The binder covers a mostly helical surface of a bacterial RNA polymerase sigma-70 factor, where aromatic and aliphatic side chains lie among charged ones. It is a 69-residue minibinder with three helices.

Target sequence: MHKRKEDKYFEEILERNKHKIYRICNIYAVPPLEAQDLFQEVVYQIWKSLDSFKSNSSIDTWIYKITINVCLRSKMKLEKNYSKTDRFESIHFTPIEKEIDTSEQEKIKYLKECISALNETDTSLIVLYLDDLSYKEIAVITGLSENHIAVKMKRIRKKIFECITPKIN

Starting binder sequence: MRRFDRAYEALLRRLRRSAGSEEQLRRSTNRYLLFLYEIMFIARGENGDADDEDIRRARALIRRILRRQ

Co-folded model of the target and the binder:
Amino acid sequence: MHKRKEDKYFEEILERNKHKIYRICNIYAVPPLEAQDLFQEVVYQIWKSLDSFKSNSSIDTWIYKITINVCLRSKMKLEKNYSKTDRFESIHFTPIEKEIDTSEQEKIKYLKECISALNETDTSLIVLYLDDLSYKEIAVITGLSENHIAVKMKRIRKKIFECITPKIN
Amino acid sequence: MRRFDRAYEALLRRLRRSAGSEEQLRRSTNRYLLFLYEIMFIARGENGDADDEDIRRARALIRRILRRQ
């Protein structure tokens, strides 16, 4: 048995970041995407990419970037494979669920759907914001200025409000 | 790949055993609810955007309420 130094470092990085990774995966997990499947893919990509990580940025910043990147790619791959007809209009839309229950879980489901409808840049911003990062911290990760982030976040809030209002009411 | 599978399964066991498994789900739920209430707070001010201070105060209040769950 020979456990390389890389394996111990990998386990340490994942142990420190596991909850962050899972929280982000859970935001992107709109059916048919499942949070556990996204989490597995993120962890696998970290495993594959760890040797090529350079210390140009913090490991925590790199984890955010790779996690978001993997989740976005998984979403895009799924959308490409299901770009044929009858995707989002017929599958999981039941009038009974809309009329009966507006519980917190249903509202969260609708919120995740509205986030999923945003473009890649806006999705990345809202995902980081939901993880309680300040605009300054988001700027470090995205390369955008704080003012630019503030402007985009105002527009994102309006887009999500307009998206979610008919679903709740 | 076998080493990855073993390491991944160990990670899953630690994630499940962490005291925050249900707590982490609740924290994630609270983050969504905080944001949802934030946008509803802004919408209630129909003629203008809430300023950053108002948003910070609303978030702090909502966060305290959610923490009591």

Binder helix 1 runs along target Lys18, Phe39 and Trp47, helix 2 lies against Leu111, Leu130 and Ile160, and helix 3 reaches Asp132. All structures and binding outcomes here are computed, not measured. Each candidate carries mutations in the binder and is compared with the parent, the best design up to that point.

The first candidate carries A7R in helix 1, where the alanine has no steady contact with the target. The predicted effect on binding is a gain. The arginine forms a salt bridge with target Asp7, probably because it has the reach and charge that alanine lacks. This candidate becomes the parent.

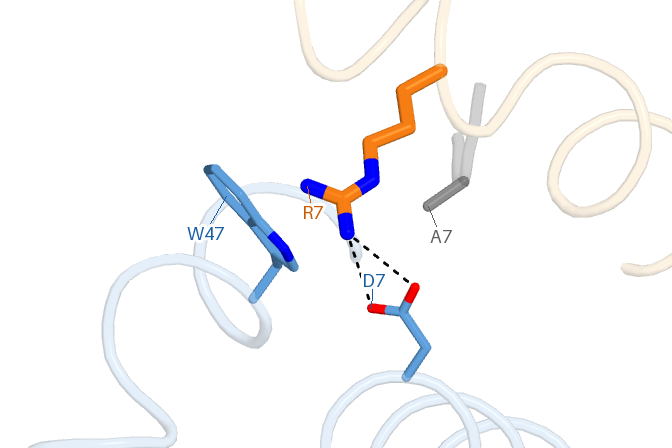
A7R beside target Asp7 and Trp47, with the old binder overlaid on the new pose, the old side chain gray, the new one orange and target residues blue. Dashes in these pictures mark polar contacts in a single prediction; the text counts only contacts that most of the models share.

E53D shortens a helix 3 glutamate that has no lasting target contact. It leaves the binder's modelled hold about as it was. The aspartate also finds no partner, and the parent stays.

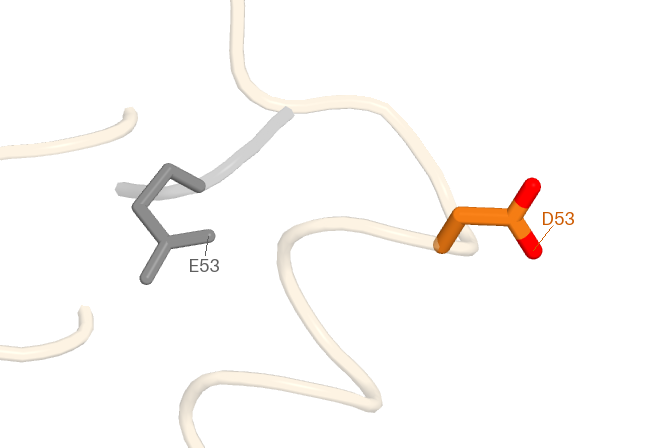
E53D, with the old binder overlaid and no target residue near enough to draw.

The next candidate combines D5T, L11K and R31I. Binder Asp5 hydrogen-bonds to target Gln40, and Leu11 rests on Glu11. In helix 2, Arg31 pairs with Asp132 and hydrogen-bonds to the backbone of Tyr129 and Leu130. With these mutations in place, the binder is predicted to underperform the parent. Thr5 only grazes Gln40, Lys11 stays against Glu11, and Ile31 keeps just the packing on Leu130. The lost polar bonds may be responsible, and the set is dropped.

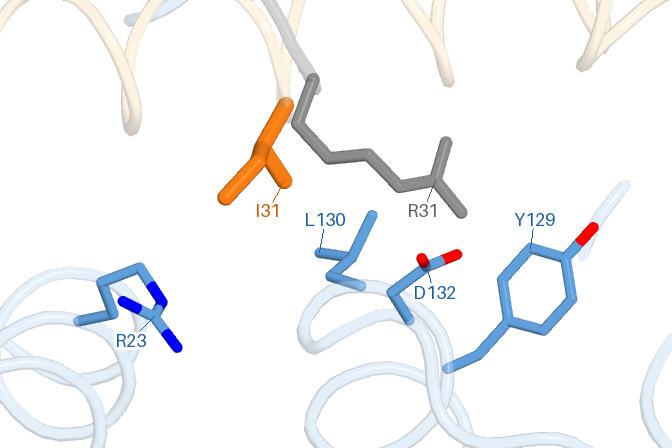
R31I among target Arg23, Tyr129, Leu130 and Asp132.

A19V, D52E and Q69R come together. Binder Ala19 sits against target Lys18, Tyr22 and Phe39, while Asp52 in helix 3 and the terminal Gln69 have no steady partners. The combination appears, in the model, to improve binding. Val19 occupies the same niche with more bulk, Glu52 hydrogen-bonds to Tyr135, and Arg69 forms a salt bridge with Glu104. Any of these could contribute, and all three pass into the new parent.

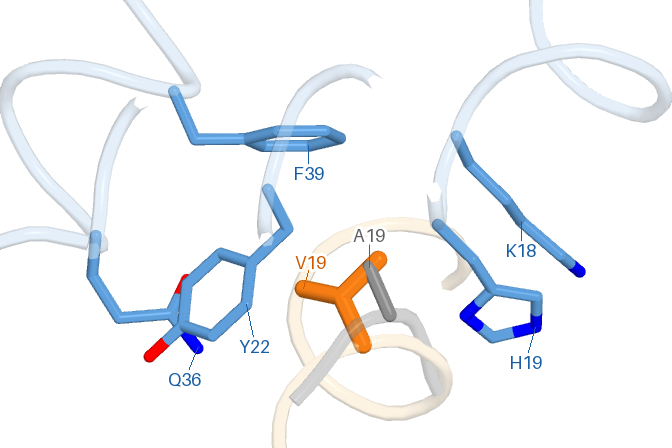
A19V among target Lys18, His19, Tyr22, Gln36 and Phe39.

G20L replaces a helix 1 glycine that just brushes target Gln36. When it is introduced, the complex is predicted to be essentially no different. Leucine packs against Tyr22 and Gln36, but binder Arg16 and Arg31 lose backbone hydrogen bonds with the target, perhaps cancelling the benefit. Gly20 stays.

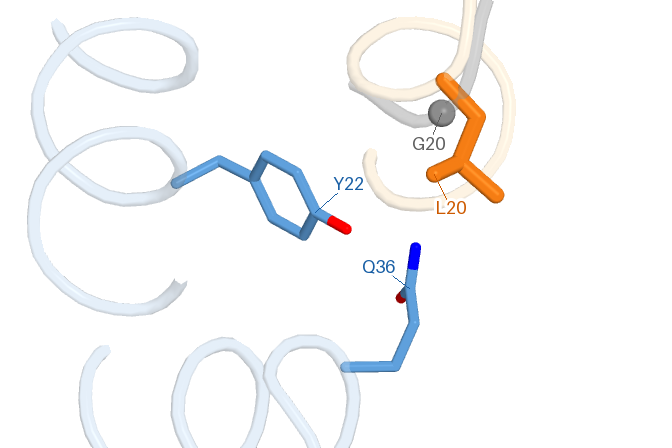
G20L beside target Tyr22 and Gln36.

R7S, L11R and Q24R alter the salt bridge to target Asp7, a leucine lying on Phe10 and Glu11, and a helix 2 glutamine against His19. The computed result is a large loss. Ser7 has no partner, Arg11 pairs with Glu11 but leaves Phe10, and Arg24 hydrogen-bonds to His19. Removing the previously helpful Arg7 probably accounts for some of the damage. The parent is unchanged.

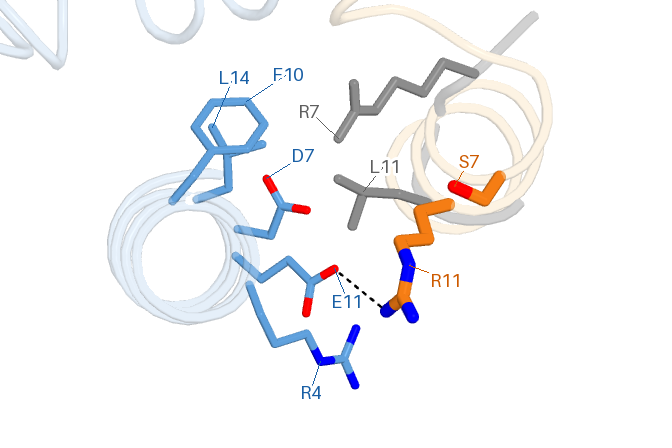
L11R and R7S near target Asp7, Phe10, Glu11 and Leu14.

F35T changes a helix 2 phenylalanine enclosed by target Leu111, Ile126, Tyr129, Leu130, Arg157 and Ile160. It leaves the predicted hold looser than the parent's. Threonine reaches only Leu130, so it seems too small for this largely nonpolar pocket. Phe35 is retained.

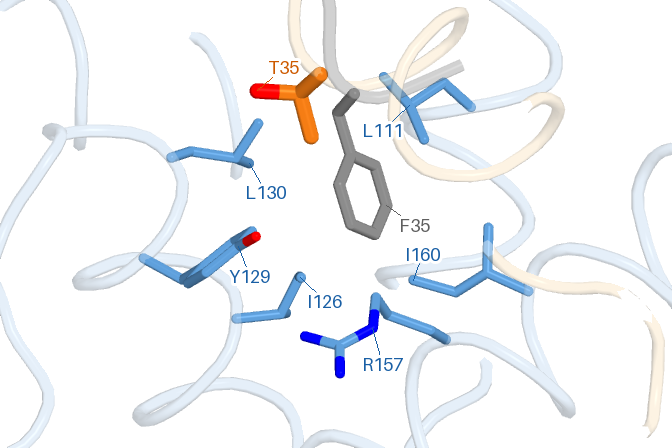
F35T amid target Leu111, Ile126, Tyr129, Leu130, Arg157 and Ile160.

Another candidate carries R2N, Y37E and E38D. Binder Arg2 pairs with target Glu41 and lies on Tyr44. In helix 2, Tyr37 skims Glu104, while Glu38 hydrogen-bonds to Tyr129 and pairs with Arg157. With these mutations, the binder is expected to underperform the parent. Asn2 and Glu37 have no steady contacts, and Asp38 hardly meets Tyr129. Aspartate keeps the charge but apparently lacks the reach, though its share of the loss is unknown. None is kept.

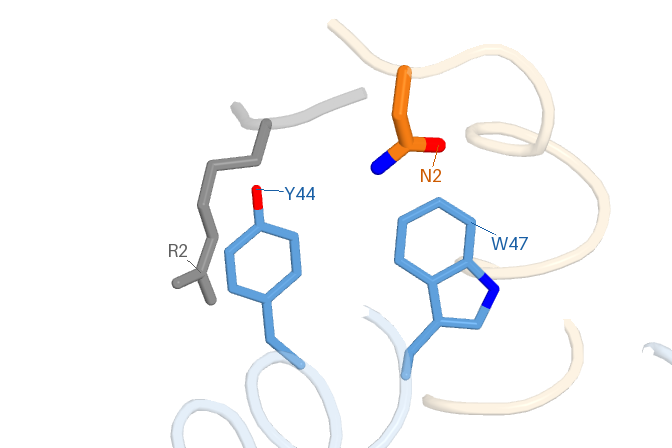
R2N near target Tyr44 and Trp47, with the old binder overlaid.

L15I, S18R and L33R are tested together. Binder Leu15 packs against target Leu14, Lys18 and Phe39, Ser18 hydrogen-bonds to Lys18, and Leu33 in helix 2 lies on Glu104 and Ile108. The set appears to impair modelled binding. Ile15 keeps the leucine's partners, Arg18 loses the hydrogen bond, and Arg33 exchanges Ile108 for a salt bridge with Glu104. Lost packing and a positive charge near target Lys18 are both plausible costs. The parent stands.

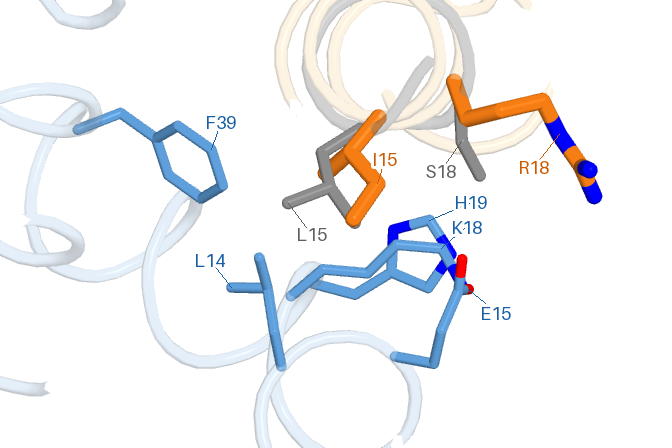
L15I and S18R near target Leu14, Glu15, Lys18, His19 and Phe39.

The next mutations are F4Y, Y8F and L36K. Binder Phe4 nestles among target Phe10, Val43, Tyr44 and Trp47, Tyr8 hydrogen-bonds to Asp7 and Trp47, and Leu36 in helix 2 rests on Lys107. When they are introduced, the predicted complex is much weaker. Tyr4 retains only a light touch on Trp47, while Phe8 takes over its patch without the hydroxyl needed for hydrogen bonds. Lys36 loses contact, possibly repelled by Lys107. The candidate is discarded.

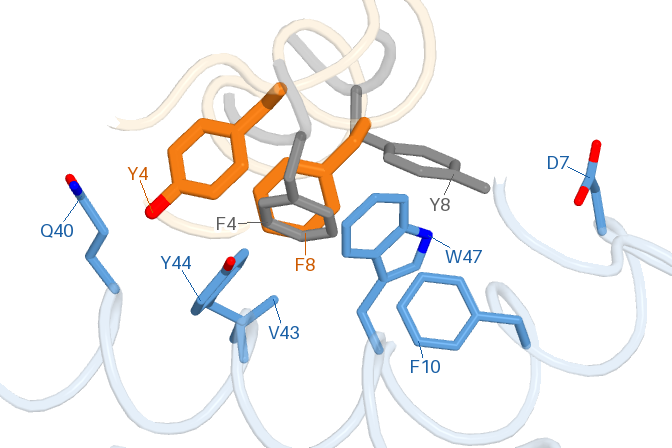
Y8F and F4Y around target Asp7, Phe10, Val43, Tyr44 and Trp47.

Y32I, E38D and I39D all fall in helix 2. Binder Tyr32 hydrogen-bonds to target Asn26 and packs against Ile27, Ile108, Leu111 and Lys112. Glu38 engages Tyr129 and Arg157, and Ile39 lies on Arg157, Ile160 and Phe161. The predicted change is a large loss. The model cannot place this binder reliably, so no new contacts can be read. A carboxylate facing Ile160 and Phe161 may be costly, but that is an inference from chemistry alone. The parent remains.

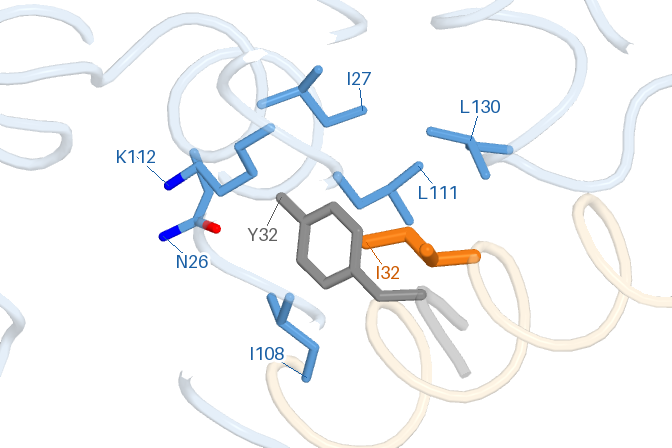
Y32I near target Asn26, Ile27, Ile108 and Leu111, with the variant laid onto the parent's pose.

Y32Q alone replaces the same tyrosine, which spans target Asn26, Ile27, Ile108, Leu111 and Lys112. It leaves the computed hold about as it was. Glutamine packs against Ile108, Leu111 and Leu130, and binder Leu25 gains contact with Tyr22 and Arg23, which may compensate in this parent. Tyr32 stays.

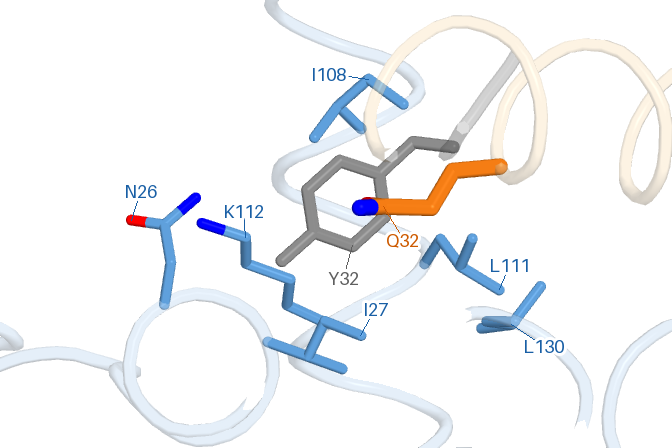
Y32Q among target Asn26, Ile27, Ile108, Leu111 and Leu130.

S28I replaces a helix 2 serine that makes only glancing contact with target Asn26. With it in place, the binder is predicted to outperform the parent. Isoleucine packs against Tyr22 and Arg23, and binder Tyr32 gains hydrogen bonds to the backbone of Asn26 and Ile27. The larger nonpolar group probably fills spare room and helps seat the tyrosine. This becomes the parent.

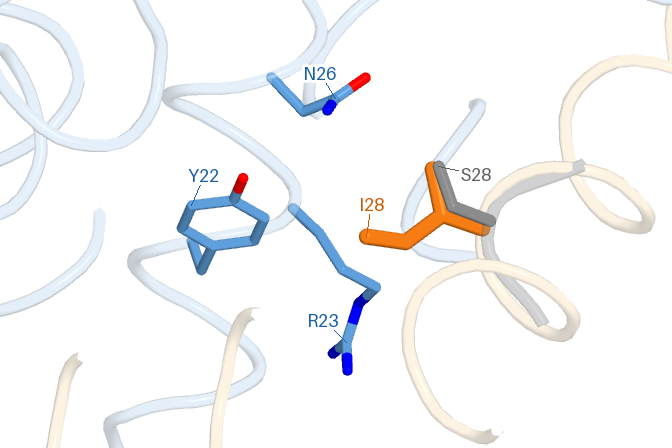
S28I beside target Tyr22, Arg23 and Asn26.

T29A, A43M and I55Q follow. In helix 2, binder Thr29 touches target Ile108 and Ala43 touches Phe161, while Ile55 in helix 3 grazes Tyr129 and Arg157. Together they appear, in the model, to impair binding. Ala29 shifts to Ile100, Met43 adds Lys158, and Gln55 hydrogen-bonds to Tyr135 and Arg157. These local contacts do not explain the loss, although distant Arg2 loses its partners. The set is not kept.

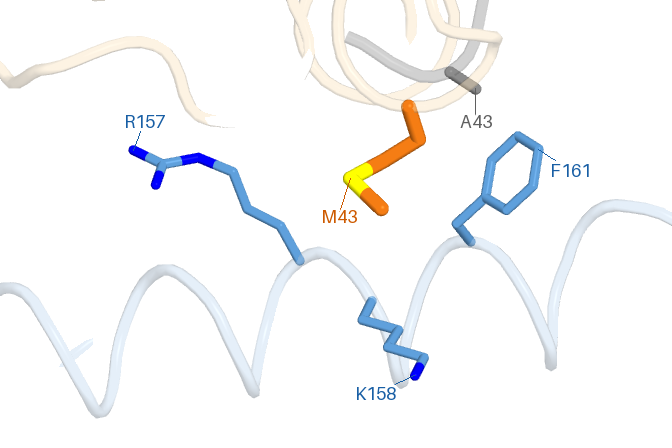
A43M beside target Arg157, Lys158 and Phe161.

Y32Q is now tested in the Ile28 parent, where the tyrosine also bonds to the backbone of target Asn26 and Ile27. When it is introduced, the modelled complex is weaker. Glutamine keeps only Ile108 and Leu111. The tyrosine seems to have more to lose here, so a neutral result in one parent need not transfer to another. Tyr32 is retained.

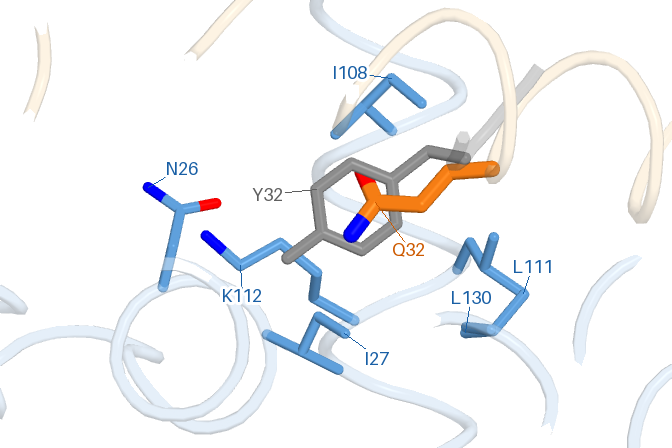
Y32Q near target Asn26, Ile27, Ile108, Leu111 and Lys112.

S18A and Q24N are next combined with Y32Q. Binder Ser18, Gln24 and Tyr32 hydrogen-bond to target Lys18, His19 and Asn26, respectively. The predicted effect is a large loss. Ala18 and Asn24 lose their partners, and Gln32 merely brushes Ile27 and Leu111. The drop exceeds that of Y32Q alone, suggesting that Ser18, Gln24 or both contribute. The parent stays.

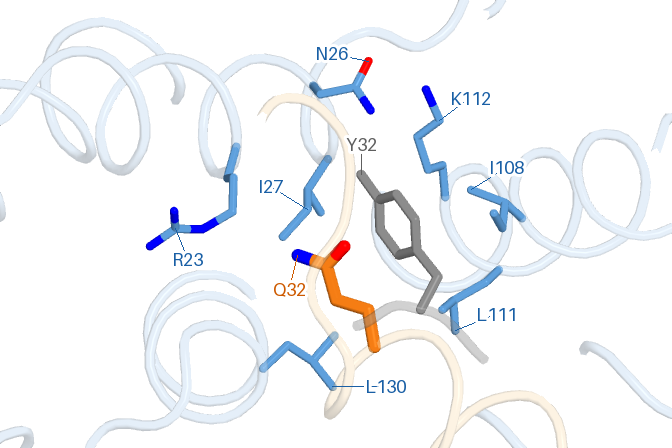
Y32Q with target Arg23, Asn26, Ile27, Ile108 and Leu111.

F35L changes the ring that stretches from target Leu111 and Ile126 to Arg157 and Ile160. It leaves the expected hold looser. Leucine keeps Leu111, Ile126, Tyr129 and Leu130 but misses Arg157 and Ile160. As with threonine, the side chain probably underfills the pocket, and it is not adopted.

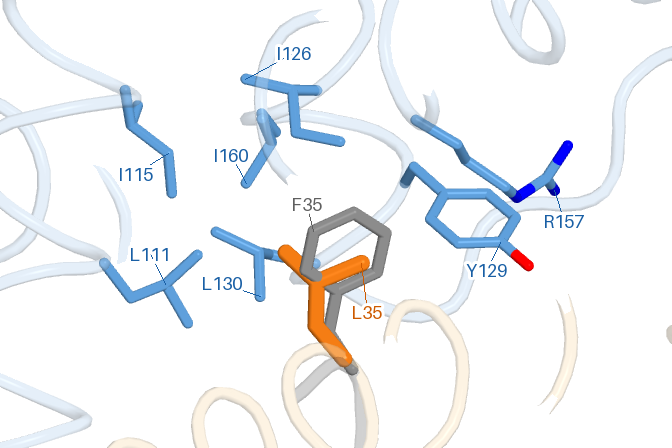
F35L amid target Leu111, Ile126, Tyr129, Leu130, Arg157 and Ile160.

L33N replaces the leucine lying across target Glu104 and Ile108. With it in place, the binder is predicted to underperform the parent. Asparagine hydrogen-bonds to Glu104 but, like arginine earlier, gives up Ile108. Nonpolar packing seems worth more here than a polar bond, and Leu33 stays.

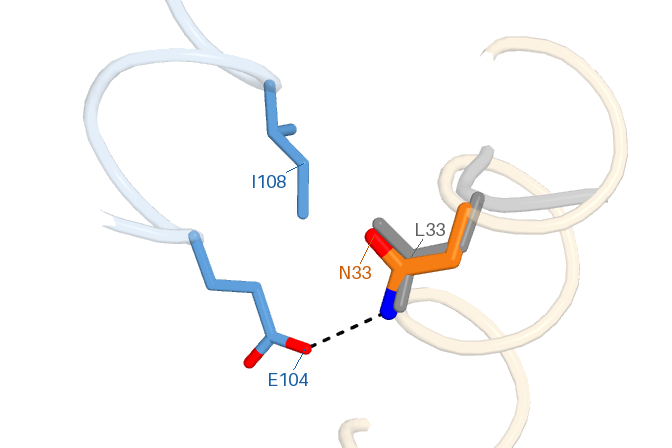
L33N beside target Glu104 and Ile108.

R16P changes a helix 1 arginine that packs against target Gln36 and Phe39 and hydrogen-bonds to Gln36 and Gln40. It appears to impair modelled binding severely. Proline scarcely reaches Phe39, and binder Phe4 and Asp5 lose contacts too. Lacking a backbone amide hydrogen, proline probably distorts the helix besides removing the arginine's bonds. It is not carried forward.

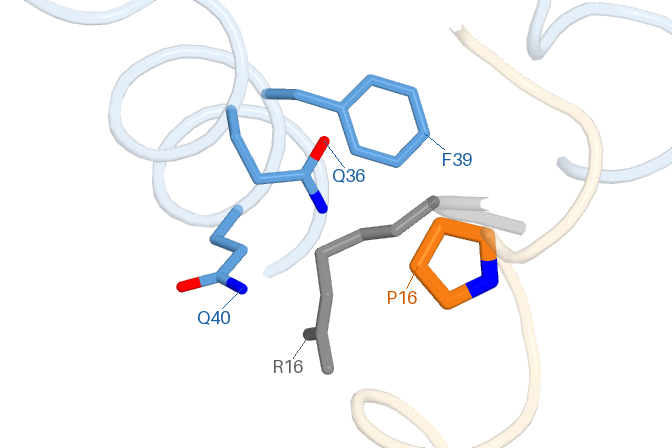
R16P beside target Gln36, Phe39 and Gln40.

The best design overall is the S28I candidate, which also carries A7R, A19V, D52E and Q69R. It is predicted to bind far better than the starting design, and its interface is modelled with confidence.

Final binder sequence: MRRFDRRYEALLRRLRRSVGSEEQLRRITNRYLLFLYEIMFIARGENGDADEEDIRRARALIRRILRRR

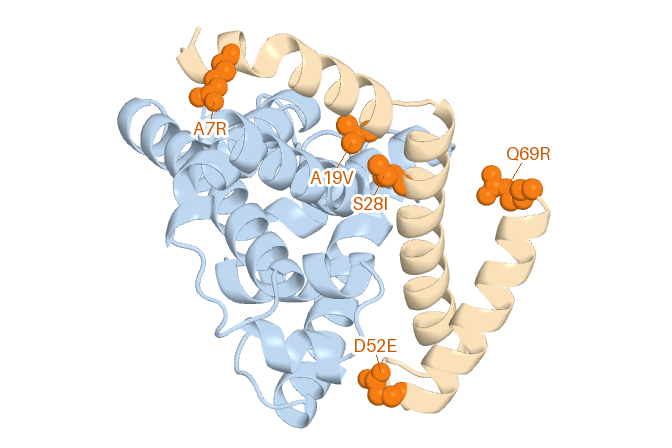
The final complex, with the target pale blue, the binder pale orange and side chains that differ from the start as orange spheres.

For this target, the predictions favor well-filled nonpolar sites along binder helix 2: phenylalanine at 35 for the pocket between target Leu111 and Ile160, isoleucine at 28 against Tyr22, tyrosine at 32 reaching Asn26, and leucine at 33 over Ile108. In helix 1, they favor arginine at 7 opposite target Asp7 and retaining Arg16 beside Gln36 and Gln40.

Other predicted preferences are less certain because they come from combined mutations. These include binder Phe4 and Tyr8 around target Trp47, Val19 near Phe39, Ile39 against Ile160, and hydrogen-bonding side chains at 18 and 24. Long charged residues also seem to suit the interface, with binder Arg31, Glu38, Glu52 and Arg69 reaching target Asp132, Arg157, Tyr135 and Glu104, respectively.

The predictions argue against shrinking Phe35, trading nonpolar packing at 33 for a polar bond, replacing Tyr32 with glutamine once Ile28 is present, and putting proline at 16. An added contact does not by itself predict tighter binding, and must be weighed against those it displaces.